# Interface mutations in a minibinder against a Sulfurivirga HI0074 family protein

The starting design was a 64-residue minibinder that laid its first and third helices against a largely helical site on the target, a nucleotidyltransferase substrate binding protein of the HI0074 family from Sulfurivirga. All structures and outcomes described here were predicted, and none was measured.

Target sequence: MTDYSKLARALIHLRAQYDNWRTLPESTPALIREAVQESVIHRFETAWDALWKGLKRYLQDEVGLAEVPNGPNPILRLANENQLLPSSIDEWLYYARLRVQTAHDYSEQKAQEALEAMARFIADAEKLFSVLTGTTPDAYSPTR

Starting design: QSAFIKILQKFARQLPDLSPEEFRKKFKEILRDSGLSEDEEEDLDWIFKKIMKHLEKRREEASQ

On binder helix 1, Phe4 and Ile5 lay near target Asn20, and Ala12 met the target loop at Pro29. Leu8 and Leu15, together with Ile47 and Ile51 of helix 3, covered a nonpolar patch formed by target Leu31, Ile32, Ala35 and Val36. Helix 3 also formed salt bridges, from Glu42 and Asp43 to target Arg43 and from Lys50 to target Glu38.

Each step mutated the working design, meaning the best binder obtained up to that point.

## 1. p.Leu8Ile and p.Asp39Ala

Binder Leu8 rested against target Ile32, while Asp39 touched target His13 and hydrogen-bonded to it. Relative to the starting design, the two mutations were predicted to favor complex formation, and both were carried forward.

Ile8 still met target Ile32. Ala39 stayed against target His13 but traded that hydrogen bond for one from its backbone to target Arg43, and binder Phe4 gained contact with target Val36. Alanine's preference for helices may have helped, although this step did not separate the mutations.

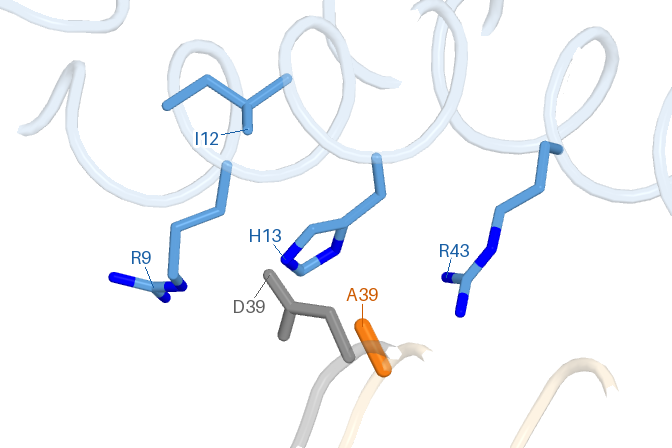
The p.Asp39Ala site, with the old side chain in gray, the new one in orange, and target Arg9, Ile12, His13 and Arg43 in blue. Here and below, any dashes link polar atoms that lie close in one sampled model; the discussion ignores those that don't recur across predictions.

## 2. p.Phe4Asp and p.Trp46Tyr

Binder Phe4 contacted target Gln17, Asn20 and Val36, and Trp46 lay on target Ser39 and His42. Compared with the working design, the variant was expected to bind far more weakly and was discarded.

The binder could not be placed reliably, leaving its contacts unknown. Putting a charge where an aromatic ring had packed was a plausible cause, but the tyrosine may also have contributed.

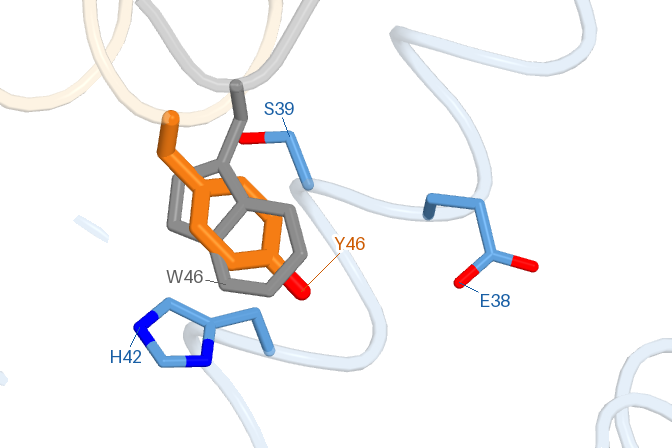
The p.Trp46Tyr site with target Glu38, Ser39 and His42.

## 3. p.Ala39Thr

Binder Ala39 touched target His13 and made a backbone hydrogen bond to target Arg43. With threonine here, the modelled interaction was disfavored, so alanine stayed.

Thr39 touched and hydrogen-bonded to target His13, as aspartate had, but lost the backbone bond. That exchange may have been unprofitable, and β-branched threonine generally suits a helix less well than alanine.

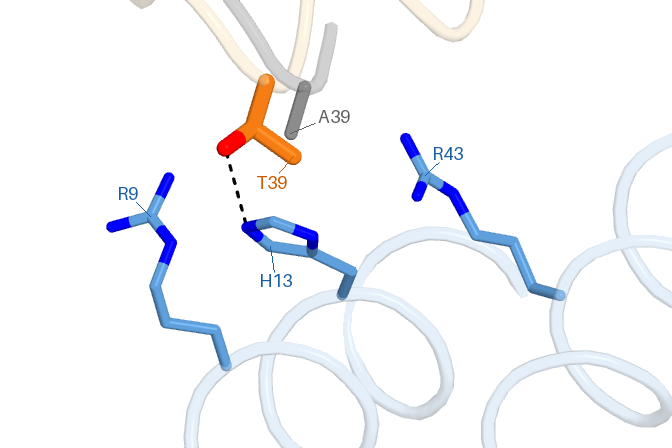
The p.Ala39Thr site with target Arg9, His13 and Arg43.

## 4. p.Ala12Ile

Ala12, on binder helix 1, sat against target Pro29. Isoleucine appeared to have essentially no effect on predicted binding and was not adopted.

Ile12 reached target Thr28 as well as Pro29, suggesting that extra contact with this loop was tolerated but worth little.

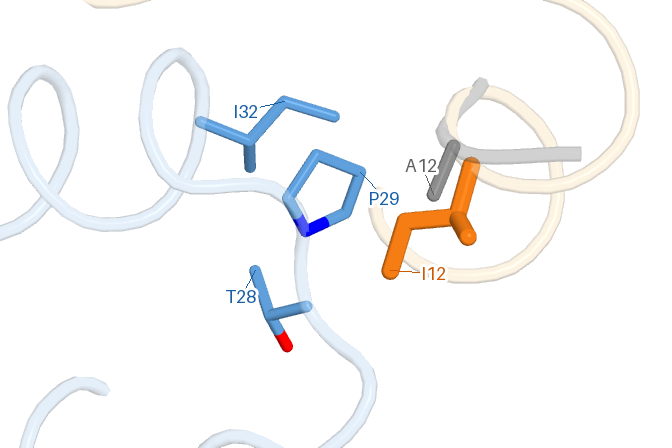
The p.Ala12Ile site with target Thr28, Pro29 and Ile32.

## 5. p.Ile5Met

Ile5, early in binder helix 1, leaned on target Asn20 and Leu24. Under p.Ile5Met, computed binding was about the same, and isoleucine was retained.

Methionine kept both partners and probably filled a similar space. Binder Ser2 lost its hydrogen bond to target Asn20, and Phe4 its contact with target Val36, at no evident net cost.

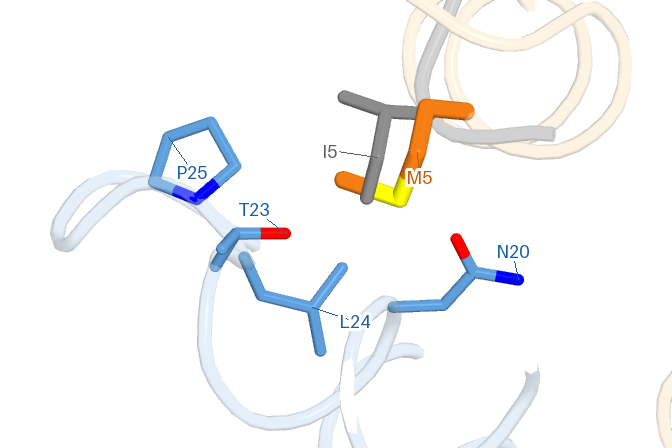
The p.Ile5Met site with target Asn20, Thr23, Leu24 and Pro25.

## 6. p.Ala12Leu

The methyl group of binder Ala12 faced target Pro29. Replacing alanine with leucine made for a worse predicted binder, and the variant was dropped.

Leu12 contacted target Thr28, Pro29 and Ile32, so wider contact did not mean a better design. Because the equally large isoleucine had been tolerated, the problem was more likely shape than bulk.

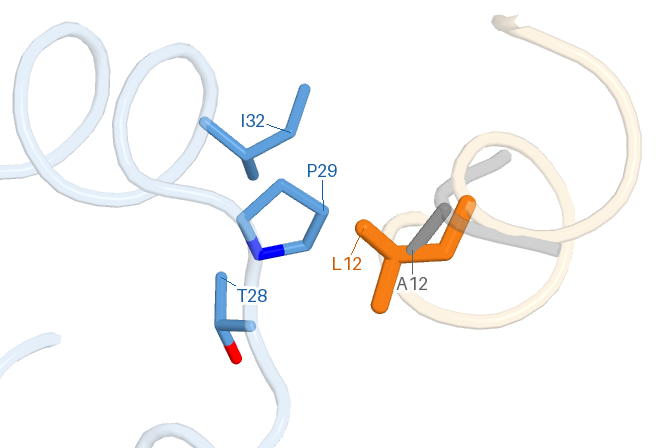
The p.Ala12Leu site with target Thr28, Pro29 and Ile32.

## 7. p.Ile5Leu

Binder Ile5, in contact with target Asn20 and Leu24, was exchanged for its isomer. Relative to the working design, the mutation seemed to leave modelled complex formation largely unaffected, and it was not kept.

Leu5 met the same residues, while binder Trp46 gained contact with target Glu38. Together with the methionine result, this suggested that position 5 accepted nonpolar side chains of several shapes.

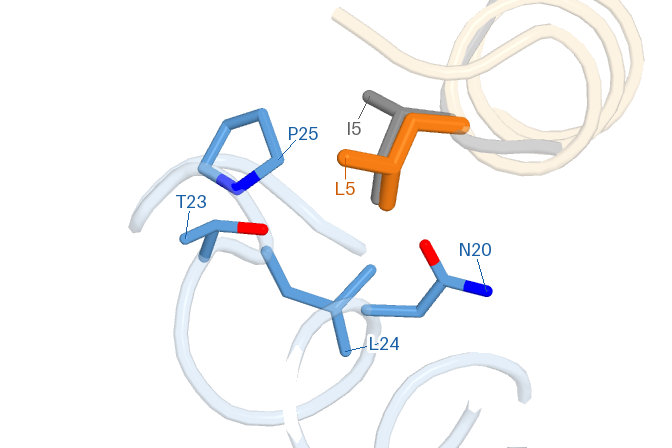
The p.Ile5Leu site with target Asn20, Thr23, Leu24 and Pro25.

## 8. p.Ile51Tyr

In the working design, Ile51 of helix 3 rested on target Leu31. The tyrosine variant was predicted to bind more weakly and was set aside.

Tyr51 touched both target Leu31 and Ile32, so the contacts alone did not explain the decline. A large ring bearing a hydroxyl may have fitted this aliphatic patch poorly.

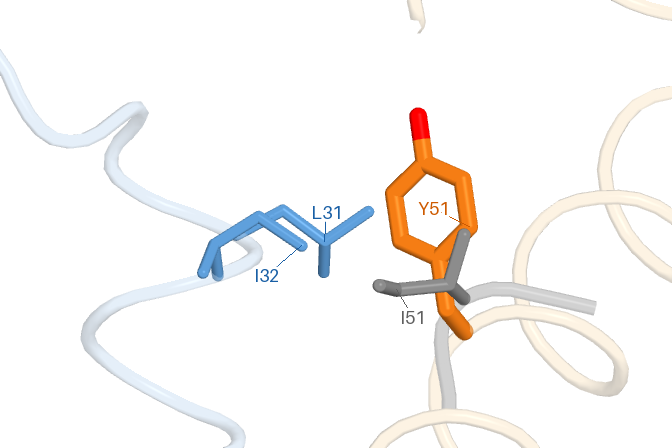
The p.Ile51Tyr site with target Leu31 and Ile32.

## 9. p.Ile47Ala and p.Ile51Tyr

Binder Ile47 covered target Ala35 and Val36, a helical turn from where Ile51 met target Leu31. In the double variant, the computed interaction was strongly disfavored, and both isoleucines were retained.

Ala47 reached only target Ala35, Tyr51 again met target Leu31 and Ile32, and binder Lys50 lost its salt bridge to target Glu38. Since the tyrosine alone had cost less, shortening Ile47 probably added to the damage by removing nonpolar packing.

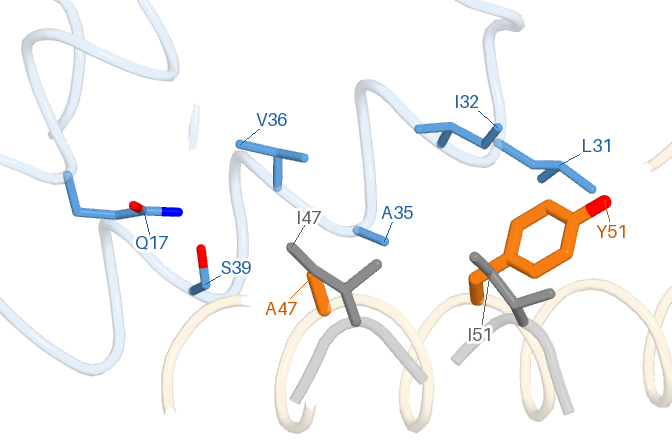
The p.Ile47Ala and p.Ile51Tyr sites with target Gln17, Leu31, Ile32, Ala35, Val36 and Ser39.

## 10. p.Ala12His

Histidine replaced binder Ala12, whose partner was target Pro29. The mutation appeared to impair predicted binding and was rejected.

His12 still touched only that proline. Its polar ring found no hydrogen-bonding partner on the target, which may have left the cost of displacing water unpaid.

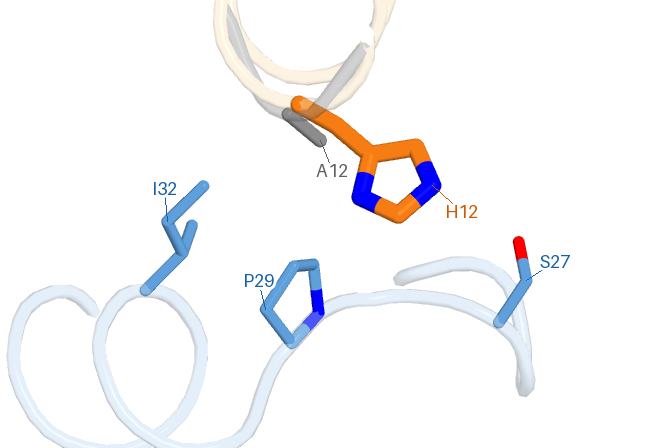
The p.Ala12His site with target Ser27, Pro29 and Ile32.

## 11. p.Lys50Met

Binder Lys50 ran along target Ala35 and Glu38, forming a salt bridge with the latter. Under p.Lys50Met, modelled binding was worse, and lysine remained.

Met50 kept target Ala35 but lost Glu38 altogether. Methionine offers a comparably long chain without the charge, so the ion pair was probably what mattered.

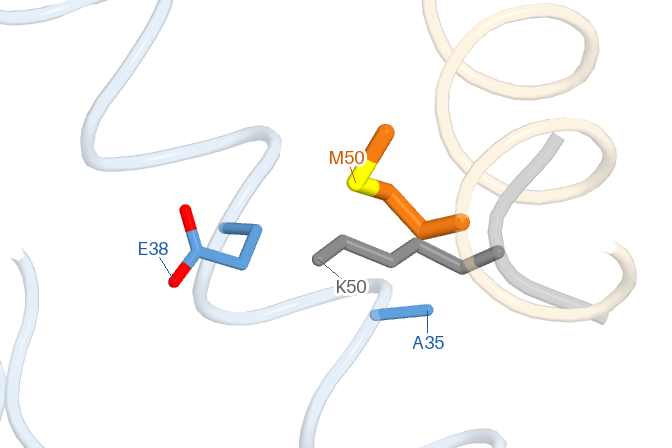
The p.Lys50Met site with target Ala35 and Glu38.

## 12. p.Leu36Ala

Leu36 lay in the binder loop preceding helix 3 and had no persistent contact with the target. Alanine here made for a better predicted binder, which became the working design.

Ala36 likewise had no lasting target partner, but contacts along helix 3 changed. Trp46 gained target Glu38, Ile51 gained target Ile32 and Ala35, and Lys50 stopped packing against Glu38 while keeping the salt bridge. The effect was presumably indirect, perhaps a reseating of the helix.

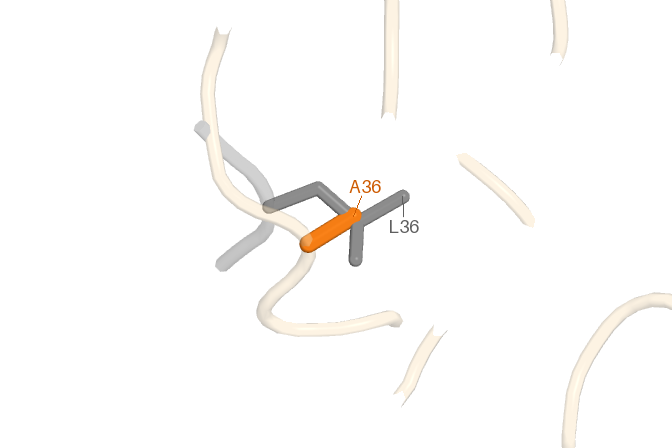
The p.Leu36Ala site, with no target residue near enough to be drawn.

## 13. p.Phe4Glu and p.Glu42Gln

Binder Phe4 nestled among target Gln17, Asn20 and Val36, and Glu42 paired with target Arg43. Relative to the working design, the mutations were predicted to disfavor complex formation severely, and neither was kept.

No dependable arrangement of the complex emerged. As in step 2, an acid had replaced Phe4, which pointed to the ring's importance. However, position 4 had not been changed alone, and neutralizing Glu42 could also have been costly.

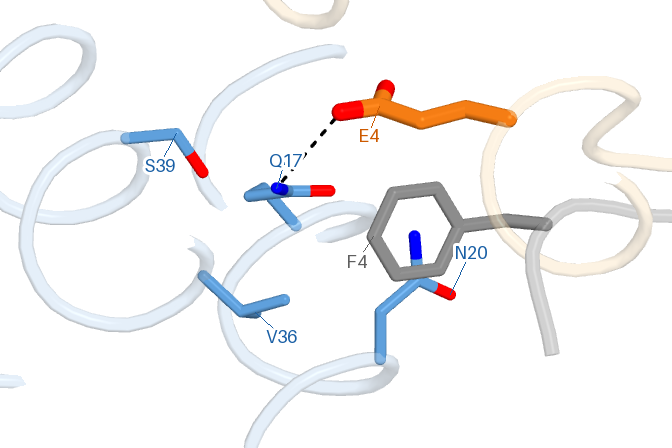
The p.Phe4Glu site with target Gln17, Asn20, Val36 and Ser39.

## 14. p.Trp46Asn

Binder Trp46 now spanned target Glu38, Ser39 and His42. The asparagine variant was expected to bind more weakly than the working design and was discarded.

Asn46 only grazed target His42, although binder Lys50 resumed packing against target Glu38. The small amide probably could not replace the broad surface of an aromatic ring.

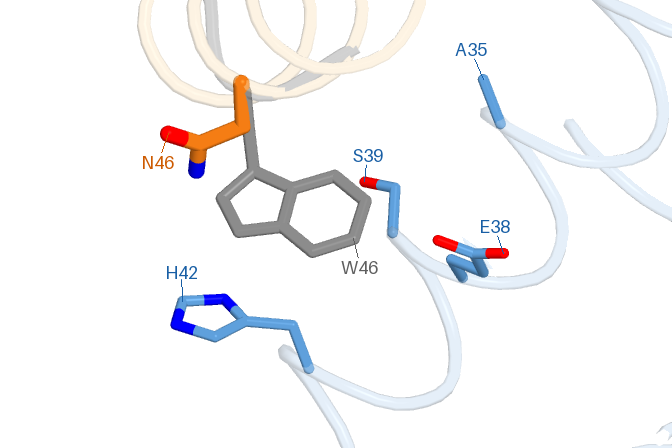
The p.Trp46Asn site with target Ala35, Glu38, Ser39 and His42.

## 15. p.Ile8Leu

Binder Ile8, which contacted target Ile32, was returned to the original leucine. Under this reversion, the predicted interaction was disfavored, so isoleucine stayed.

Leu8 met the same residue, leaving the difference unexplained by contacts, though the β-branched shape may have fitted more closely. By isolating position 8, this step suggested that p.Leu8Ile had contributed to the gain in step 1.

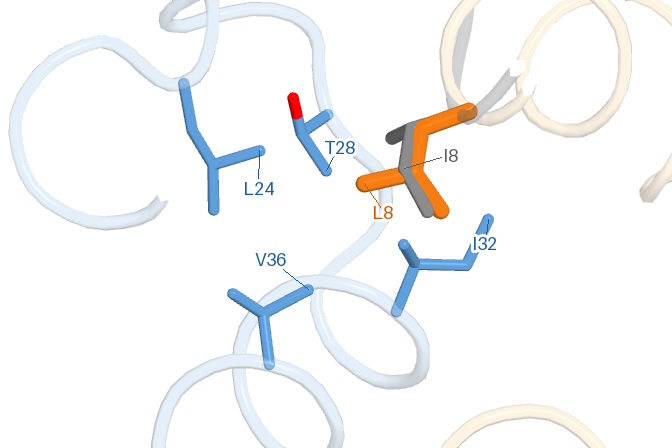
The p.Ile8Leu site with target Leu24, Thr28, Ile32 and Val36.

## 16. p.Phe11Leu

Phe11, on binder helix 1, merely brushed target Ile32. Leucine appeared to have no appreciable effect on computed binding and was not adopted.

Leu11 made the same marginal contact, consistent with a minor role for this position at the interface.

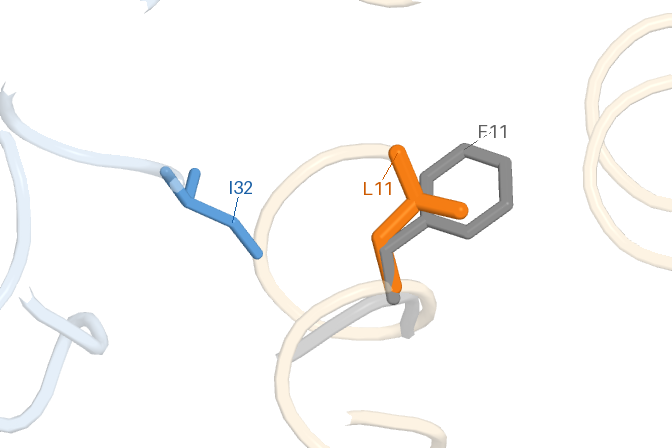
The p.Phe11Leu site with target Ile32.

## 17. p.Trp46Phe

The indole of binder Trp46 lay across target Glu38, Ser39 and His42. Under p.Trp46Phe, predicted binding was better, and the mutation was carried forward.

Phe46 preserved those contacts, and binder Lys50 packed against target Glu38 again. Asparagine had also allowed that lysine contact but gave up the ring's own, so phenylalanine may have been large enough to cover the site while leaving room for its neighbor.

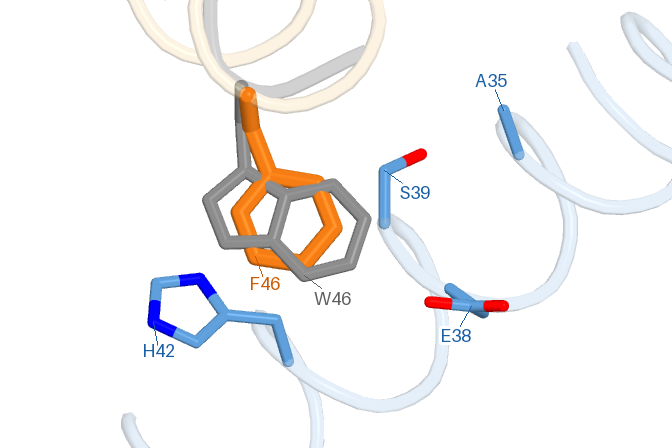
The p.Trp46Phe site with target Ala35, Glu38, Ser39 and His42.

## The resulting design and the target's preferences

The best design overall came from step 17 and combined p.Leu8Ile, p.Leu36Ala, p.Asp39Ala and p.Trp46Phe. It was predicted to be far better than the starting design, and its interface was modelled with confidence.

Final design: QSAFIKIIQKFARQLPDLSPEEFRKKFKEILRDSGASEAEEEDLDFIFKKIMKHLEKRREEASQ

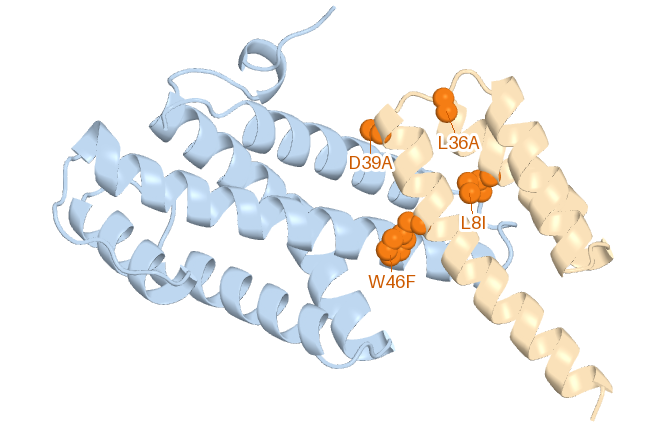
The whole final complex, with the target in pale blue, the binder in pale orange, and side chains that differ from the start as orange spheres.

The predictions favored well-fitted aliphatic side chains over target Leu31, Ile32, Ala35 and Val36, with isoleucine preferred at binder positions 8 and 51 and probably at 47. Aromatic rings flanked this patch. Against target Glu38, Ser39 and His42, position 46 did best as phenylalanine, while Phe4 appeared important near target Gln17, Asn20 and Val36, though only double variants tested it.

Among the polar contacts, the predictions favored Lys50 opposite target Glu38. The best design also kept Glu42 and Asp43 opposite target Arg43, although neither was tested alone. Alanine was favored at binder position 39 and, away from the interface, at 36, and it sufficed at 12. Positions 5 and 11 tolerated the nonpolar replacements tried.

The predictions argued against leucine or histidine at binder position 12, threonine at 39, asparagine at 46, loss of the charge at 50 and tyrosine at 51. With less certain attribution, they also argued against an acid at position 4 and a shortened side chain at 47.